The target is a muconolactone isomerase domain-containing protein from Bacteroidota.

Target sequence: MKRVQVNIINYLNKITNLQELMPKEFAVVGQWKEQGILEHLYVKDDNTGAFLVFKDTDEARVKELISTLPMFKYFDNVVYSSTEMQF

Starting nanobody, numbered sequentially along the chain: QVQLQESGGGLVQAGGSLRLSCAASEHTYSINAMGWFRQAPGKEREFVAAIIRIADLIYYADSVKGRFTISRDNAKRTQYLQMSSLKPEDTAVYYCAAGRDPPHYNEPKSVDYWGQGTQVTVSS

The predicted pose of the binder on its target:
């Protein structure tokens, strides 16, 4: 089973309107979870970003989806890895 | 199993203040949102305030903005609701709440742990 792993570098403490943006961000990722394309979302404990796991898709589609996030313009970096589940 | 214990409820005159406390029985590493809901007789349980673990974001219901302040003390595993400028319509049972689902911090169905509630009565 293929998965696309996403590592978002995003320093939350540098976002001055985070309180307004966070609900909008979660609305988008919530839709992806509901649609079944987003399998997991992990927010980093130090508030420096998130890890996401996408299924049933490819890296090009995931890059498109990530680019629609309300916080995308604040991301310092996004690393995509196409992976094959071993177990 | 996390247990939540409220305290600080009671009878107060309109315009007065009251501070609610909610203590957790153990450290809550898996809890991502903590807050308060309230329920008046004959009404559904409604959101009051929450603190989200992510960046300690704080949200209030419109009806309490500017009058209520939520805070926490991690060393005591306790959160507080400071209620000021109280009105008779604030009369309700106040429930401490904790959940693992930050996007739905204001929905009762998303709460994983409830306290038993504490009565707040605001007389005119």
């Amino acid at each position: 089973m293929k998965r696309v792993q996403v590592n978002i570098i995003n320093y939350l403490n540098k976002i001055t309107n985070l309180q307004e943006l966070m609900p909008k961000e979660f609305a988008v990722v919530g839709q992806w979870k509901e649609q079944g394309i987003l399998e997991h979302l992990y927010v980093k404990d130090d508030n420096t970003g998130a890890f996401l796991v996408f299924k049933d898709t490819d890296e090009a589609r995931v890059k498109e989806l990530i680019s629609t996030l309300p916080m995308f313009k604040y991301f310092d970096n996004v690393v995509y890895s196409s992976t094959e589940m071993q177990f | 199993q996390v247990q939540l214990q409220e305290s600080g409820g009671g009878l107060v005159q309109a315009g007065g203040s009251l501070r609610l406390s909610c203590a957790a029985s153990e450290h809550t590493y898996s809890i991502n949102a903590m807050g308060w809901f309230r329920q008046a007789p004959g009404k559904e349980r409604e959101f009051v305030a929450a603190i989200i673990r992510i960046a300690d974001l704080i949200y209030y219901a419109d009806s309490v903005k500017g009058r209520f302040t939520i805070s926490r003390d991690n060393a005591k595993r306790t959160q507080y609701l400071q209620m000021s400028s109280l009105k008779p319509e604030d009369t309700a049972v106040y429930y401490c709440a904790a959940g693992r689902d930050p996007p739905h911090y204001n929905e009762p169905k998303s709460v994983d742990y409830w306290g038993q509630g504490t009565q707040v009565t605001v007389s005119s």

Every structure and binding outcome here is a prediction from a modeled interface, not a measurement.

The first design makes Glu107Arg + Pro108Ala + Lys109Gly in the binder's CDR3 loop, where none of the three residues holds steady contact with the target. Compared with the parent sequence, its predicted binding is about equivalent. Arg107 forms a salt bridge with the target's Glu34, while the other two stay out of contact. An exposed charge pair may gain little over contact with water. The mutations are dropped.

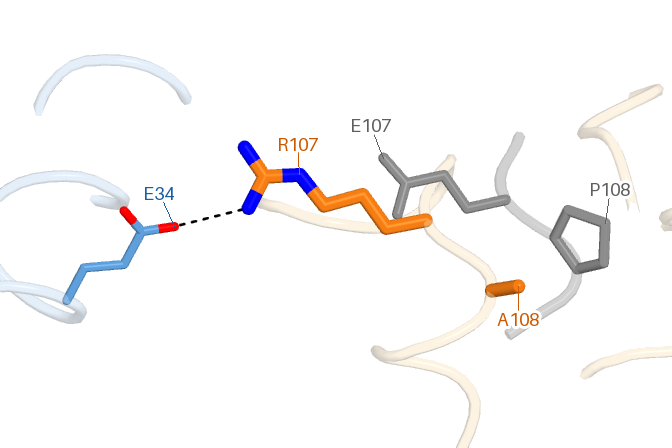
Glu107Arg and Pro108Ala with the target's Glu34, showing old side chains in gray, new ones in orange and target residues in blue. The close-ups each come from a single predicted structure, whose polar contacts are dashed; the discussion ignores those that don't recur across predictions.

Ile54Thr + Tyr59Phe changes CDR2. The binder's Ile54 rests against the target's Met22, Phe26 and Val43, while its Tyr59 lies along Gln19 and Pro23 and hydrogen bonds to the Gln19 backbone. With these mutations, predicted binding is reduced, and no reliable pose emerges. Threonine brings a polar group to a greasy patch and phenylalanine lacks tyrosine's hydroxyl, so either could contribute.

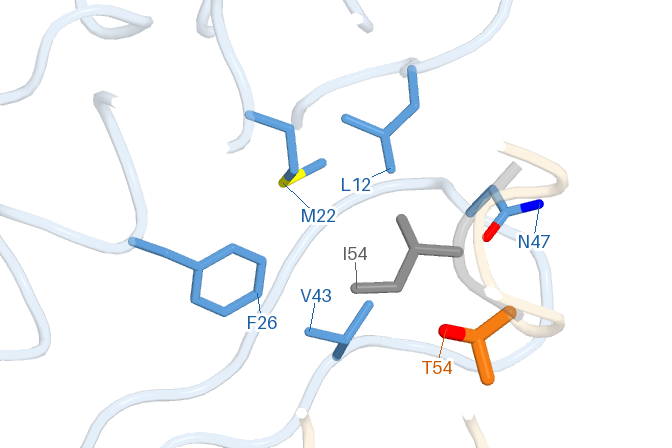
Ile54Thr, overlaid on the parent's pose, with the target's Leu12, Met22, Phe26, Val43 and Asn47.

Next is Ile58Phe + Tyr59Thr + Pro103Ile. The binder's Ile58 makes a backbone hydrogen bond to the target's Gln19, next to Tyr59, and Pro103 in CDR3 touches the target's Phe26. This binder is predicted to bind more weakly, and its placement is uncertain. Reshaping two neighbors that both hold Gln19 may unsettle CDR2, though the three effects cannot be separated.

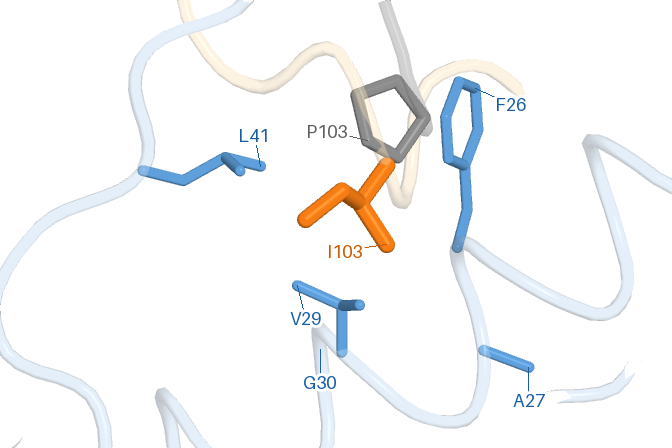
Pro103Ile with the target's Phe26, Ala27, Val29, Gly30 and Leu41.

Leu57Arg + Tyr59Thr replaces the binder's two side chains along the target helix bearing Leu18, Gln19, Met22 and Pro23, with Leu57 touching the first three. The design is expected to bind less tightly, and it has no dependable pose. Arginine's charge probably suits Leu18 and Met22 poorly, and threonine offers Pro23 less surface than a ring does.

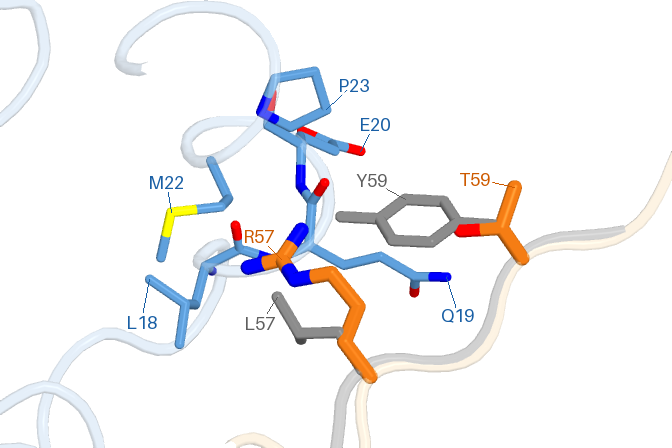
Leu57Arg and Tyr59Thr, overlaid on the parent's pose, with the target's Leu18, Gln19, Glu20, Met22 and Pro23.

Leu57Val + Tyr59Ile puts branched hydrocarbon side chains at the same two positions on that helix. The pair leaves the predicted interaction with the target about where it was. Val57 keeps leucine's partners, while Ile59 holds Pro23 but loses Gln19. Elsewhere, the binder's Pro103 reaches the target's Val29, and its Tyr105 reaches Phe26. The Tyr59 hydrogen bond thus seems dispensable here, perhaps because these new contacts compensate. The parent sequence stays.

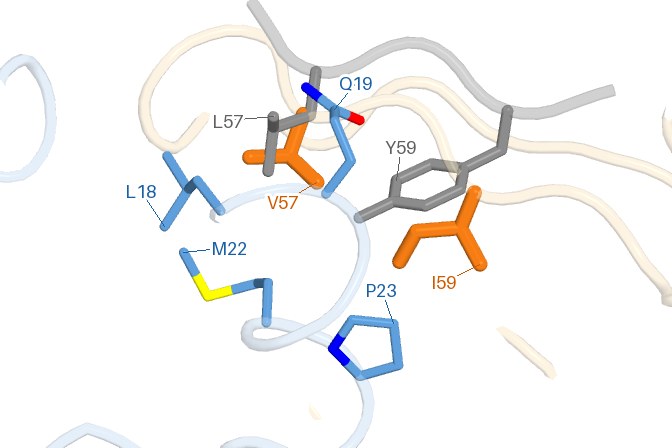
Leu57Val and Tyr59Ile with the target's Leu18, Gln19, Met22 and Pro23.

Ile54Val + Ala55Val + Tyr59Gln alters the binder's contacts with Met22, Phe26 and Val43 at position 54 and with Gln19 and Pro23 at 59. Ala55 only grazes the target's Leu18 and Asn47. Predicted affinity sinks below that of the parent sequence, and the model cannot settle on a pose. Val54 may fill its patch less well, and glutamine may be too polar for Pro23.

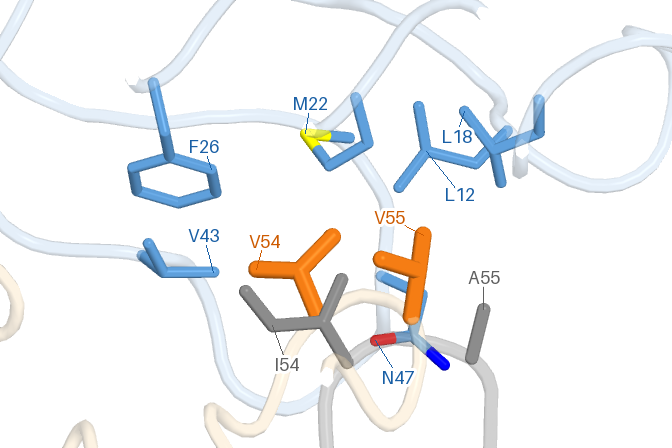
Ile54Val and Ala55Val with the target's Leu12, Leu18, Met22, Phe26, Val43 and Asn47.

Ile52Leu + Pro103Ile pairs a CDR2 residue that has no steady target contact with the CDR3 proline that touches Phe26. Set against the parent sequence, its predicted binding is far better. Leu52 and Ile103 both press on the target's Phe26, so the likely gain is fuller burial of that ring from two loops, though neither mutation can be credited alone. Pro103Ile's earlier showing may have reflected its companions at 58 and 59.

This design becomes the parent sequence. In it, the binder's Ile54 contacts Leu12, Met22 and Val43, its Pro102 touches Phe26, and its Ala55 makes a backbone hydrogen bond to Asn47.

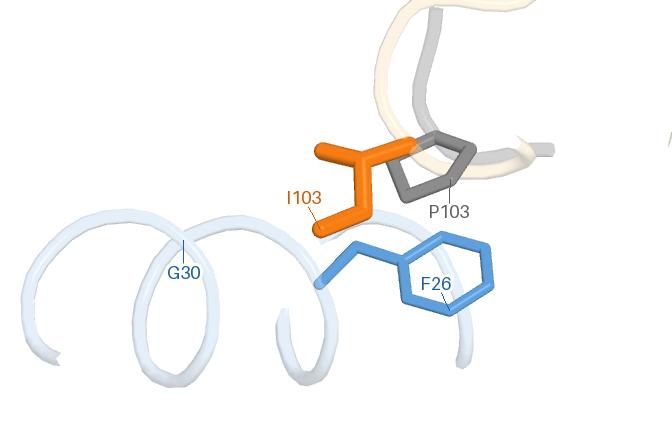
Pro103Ile with the target's Phe26 and Gly30.

Ile54Lys + Leu57Asp + Pro102His swaps three nonpolar binder residues, which between them cover the target's Leu12, Leu18, Gln19, Met22, Phe26 and Val43. With these mutations, predicted binding is sharply reduced, and no trustworthy pose remains. Burying lysine and aspartate against hydrophobic side chains would strip them of water with little in return, a plausible cause.

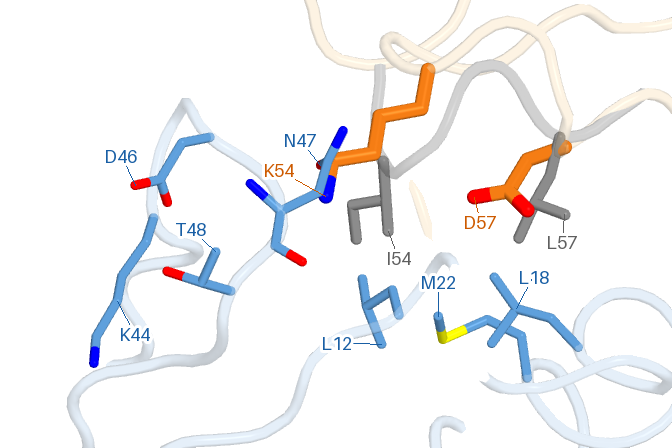
Ile54Lys and Leu57Asp, overlaid on the parent's pose, with the target's Leu12, Leu18, Met22, Lys44, Asp46, Asn47 and Thr48.

Leu57Phe + Tyr59Phe places phenylalanine at both binder positions facing the target helix from Leu18 to Pro23. The binder is predicted to bind much more weakly, with no clear placement. Since valine and isoleucine were tolerated here without the Tyr59 hydrogen bond, the lost hydroxyl may not be the whole story. A rigid ring at 57 could be too bulky.

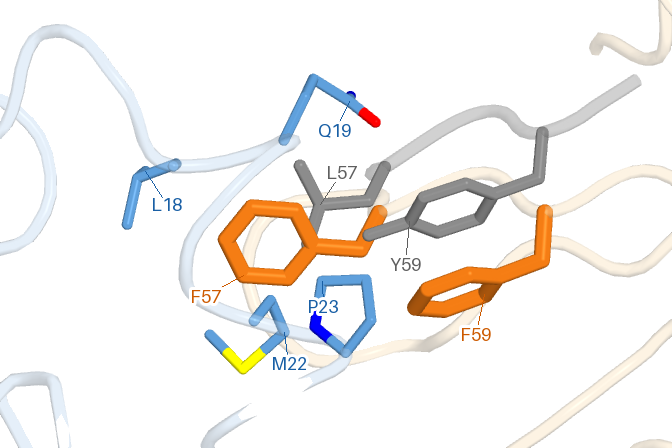
Leu57Phe and Tyr59Phe with the target's Leu18, Gln19, Met22 and Pro23.

Ile54Met + Ile58Val + Tyr59Trp changes the binder residue lodged among Leu12, Met22 and Val43, along with the two that hydrogen bond to Gln19. It is expected to bind far less tightly, and its pose is unresolved. All three replacements are hydrophobic, which suggests that shape matters too: methionine is unbranched and flexible, and tryptophan needs more room than tyrosine.

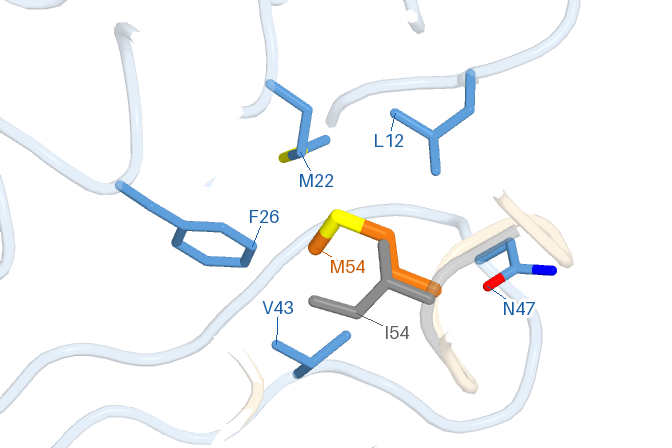
Ile54Met with the target's Leu12, Met22, Phe26, Val43 and Asn47.

Ile54Thr + Ile103Val trims two of the binder's isoleucines, one facing Leu12, Met22 and Val43, the other facing Phe26. The combination greatly weakens the predicted interaction and yields no convincing pose. Both designs containing Thr54 fare poorly, which casts suspicion on it, but the shorter valine may also cover less of Phe26.

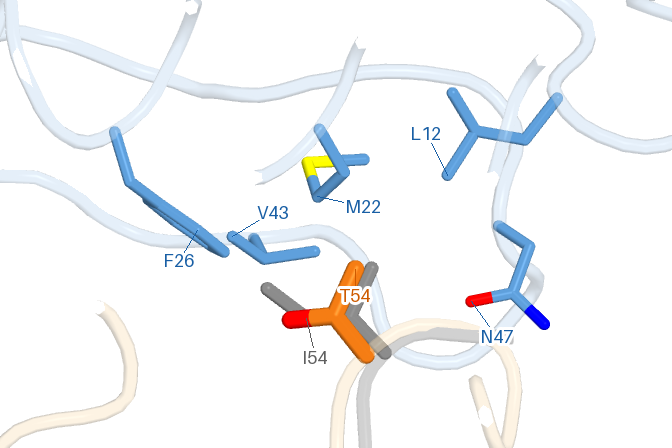
Ile54Thr with the target's Leu12, Met22, Phe26, Val43 and Asn47.

Ala55Leu + Ile58Tyr enlarges two binder residues that make backbone hydrogen bonds, to the target's Asn47 and Gln19 respectively. Predicted affinity falls far below that of the parent sequence. Leu55 touches Leu12, Asn13 and Asn47 but loses its hydrogen bond, while Tyr58 keeps its own and also leans on Gln19. The added contacts do not explain the drop. Leucine may push the loop away from Asn47, at a cost the extra packing cannot repay.

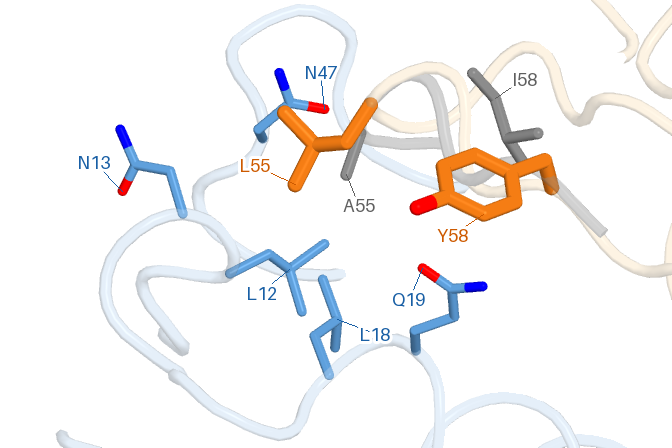
Ala55Leu and Ile58Tyr with the target's Leu12, Asn13, Leu18, Gln19 and Asn47.

Ile54Asn + Leu57Met + Ile103Met replaces the two branched binder side chains that share the target's Met22, plus the isoleucine on Phe26. Its predicted binding is far worse than the parent's, and the model finds no firm pose. Asparagine's amide is a likely mismatch for the nonpolar patch, and two flexible methionines may fit less snugly.

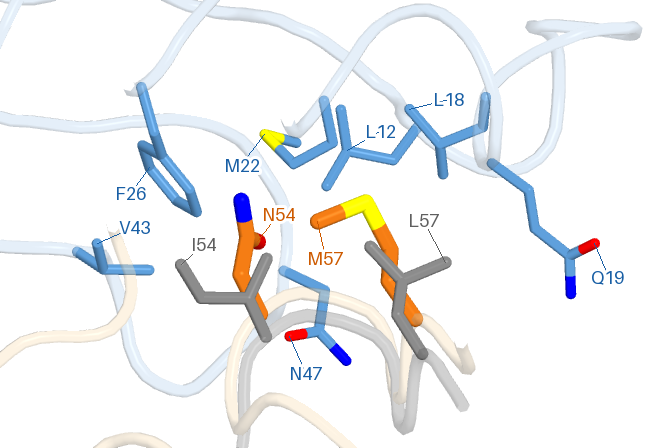
Ile54Asn and Leu57Met with the target's Leu12, Leu18, Gln19, Met22, Phe26, Val43 and Asn47.

Ile54Trp + Pro102Thr + Ile103Phe changes the binder's contact with Leu12, Met22 and Val43 and both CDR3 residues on Phe26. With these applied, predicted binding drops steeply, leaving the binder's position unclear. The large rings may crowd spaces that suit isoleucine, and losing proline could loosen CDR3.

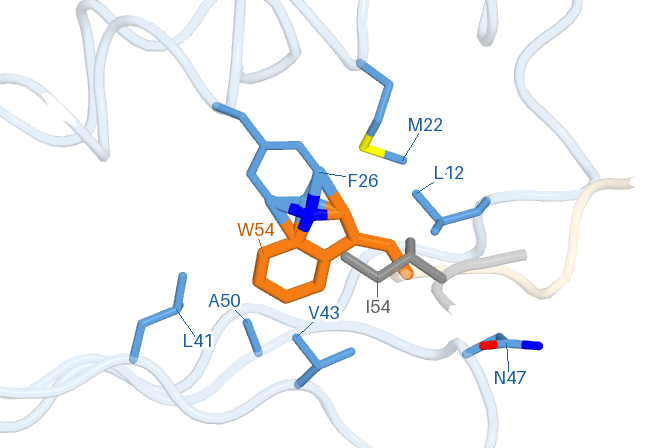
Ile54Trp with the target's Leu12, Met22, Phe26, Leu41, Val43, Asn47 and Ala50.

Leu52Asp + Ile54Ala + Ile103Ala replaces the binder's leucine and isoleucine on Phe26, as well as the isoleucine beside Met22. This binder is predicted to bind far more weakly, without a credible pose. The alanines remove much of the hydrophobic surface, and aspartate would set a charge beside the Phe26 ring, so all three may contribute.

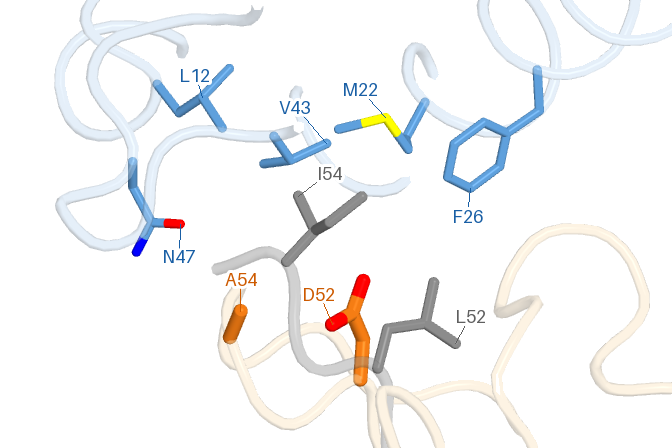
Ile54Ala and Leu52Asp, overlaid on the parent's pose, with the target's Leu12, Met22, Phe26, Val43 and Asn47.

Arg53Lys + His104Tyr + Val111Ala changes one residue in CDR2 and two in CDR3, none in steady contact with the target. The design is expected to bind more tightly. Tyr104 hydrogen bonds to the target's Glu34, while Lys53 and Ala111 remain out of contact. Tyrosine's longer reach is the most visible explanation, although it is not tested alone and Arg107's earlier link to Glu34 came with no gain. All three mutations are kept.

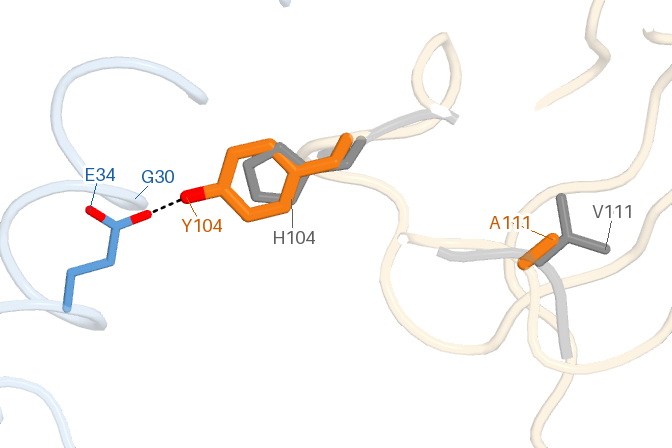
His104Tyr and Val111Ala with the target's Gly30 and Glu34.

The best design overall therefore carries Ile52Leu + Arg53Lys + Pro103Ile + His104Tyr + Val111Ala. It is predicted to bind far better than the starting nanobody, with moderate confidence in the modeled interface.

Final sequence: QVQLQESGGGLVQAGGSLRLSCAASEHTYSINAMGWFRQAPGKEREFVAAILKIADLIYYADSVKGRFTISRDNAKRTQYLQMSSLKPEDTAVYYCAAGRDPIYYNEPKSADYWGQGTQVTVSS

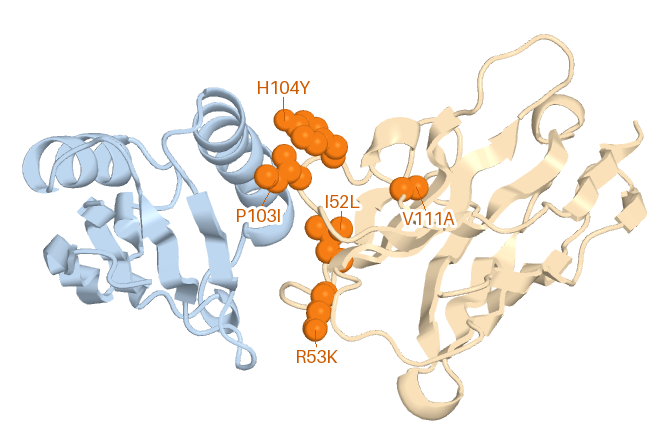
The whole final complex, with the target in pale blue, the binder in pale orange and side chains that differ from the start as orange spheres.

For this target, the predictions favor a closely fitted hydrophobic center. The target's Phe26 is covered by the binder's Leu52, Pro102 and Ile103, with Ile103 also reaching Val29 and Gly30 in the final design. The patch formed by Leu12, Met22 and Val43 appears to want isoleucine at binder position 54. Every design replacing it scores worse, though always alongside other mutations. Along the target helix from Leu18 to Pro23, the binder's Leu57 and Tyr59 serve well, and valine with isoleucine is a comparable pairing in the starting design.

Around that center, the predictions favor keeping the binder's small Ala55 and its Ile58, with their backbone hydrogen bonds to Asn47 and Gln19. Charged target residues get polar partners from CDR3: the binder's Asp101 forms a salt bridge with Lys33, and its Tyr104 hydrogen bonds to Glu34. The changes to avoid, judging from these combined mutations, are charged or polar side chains in the hydrophobic center, large rings at 54 or 57, added bulk at 55 and 58, and shrinking the side chains that cover Phe26.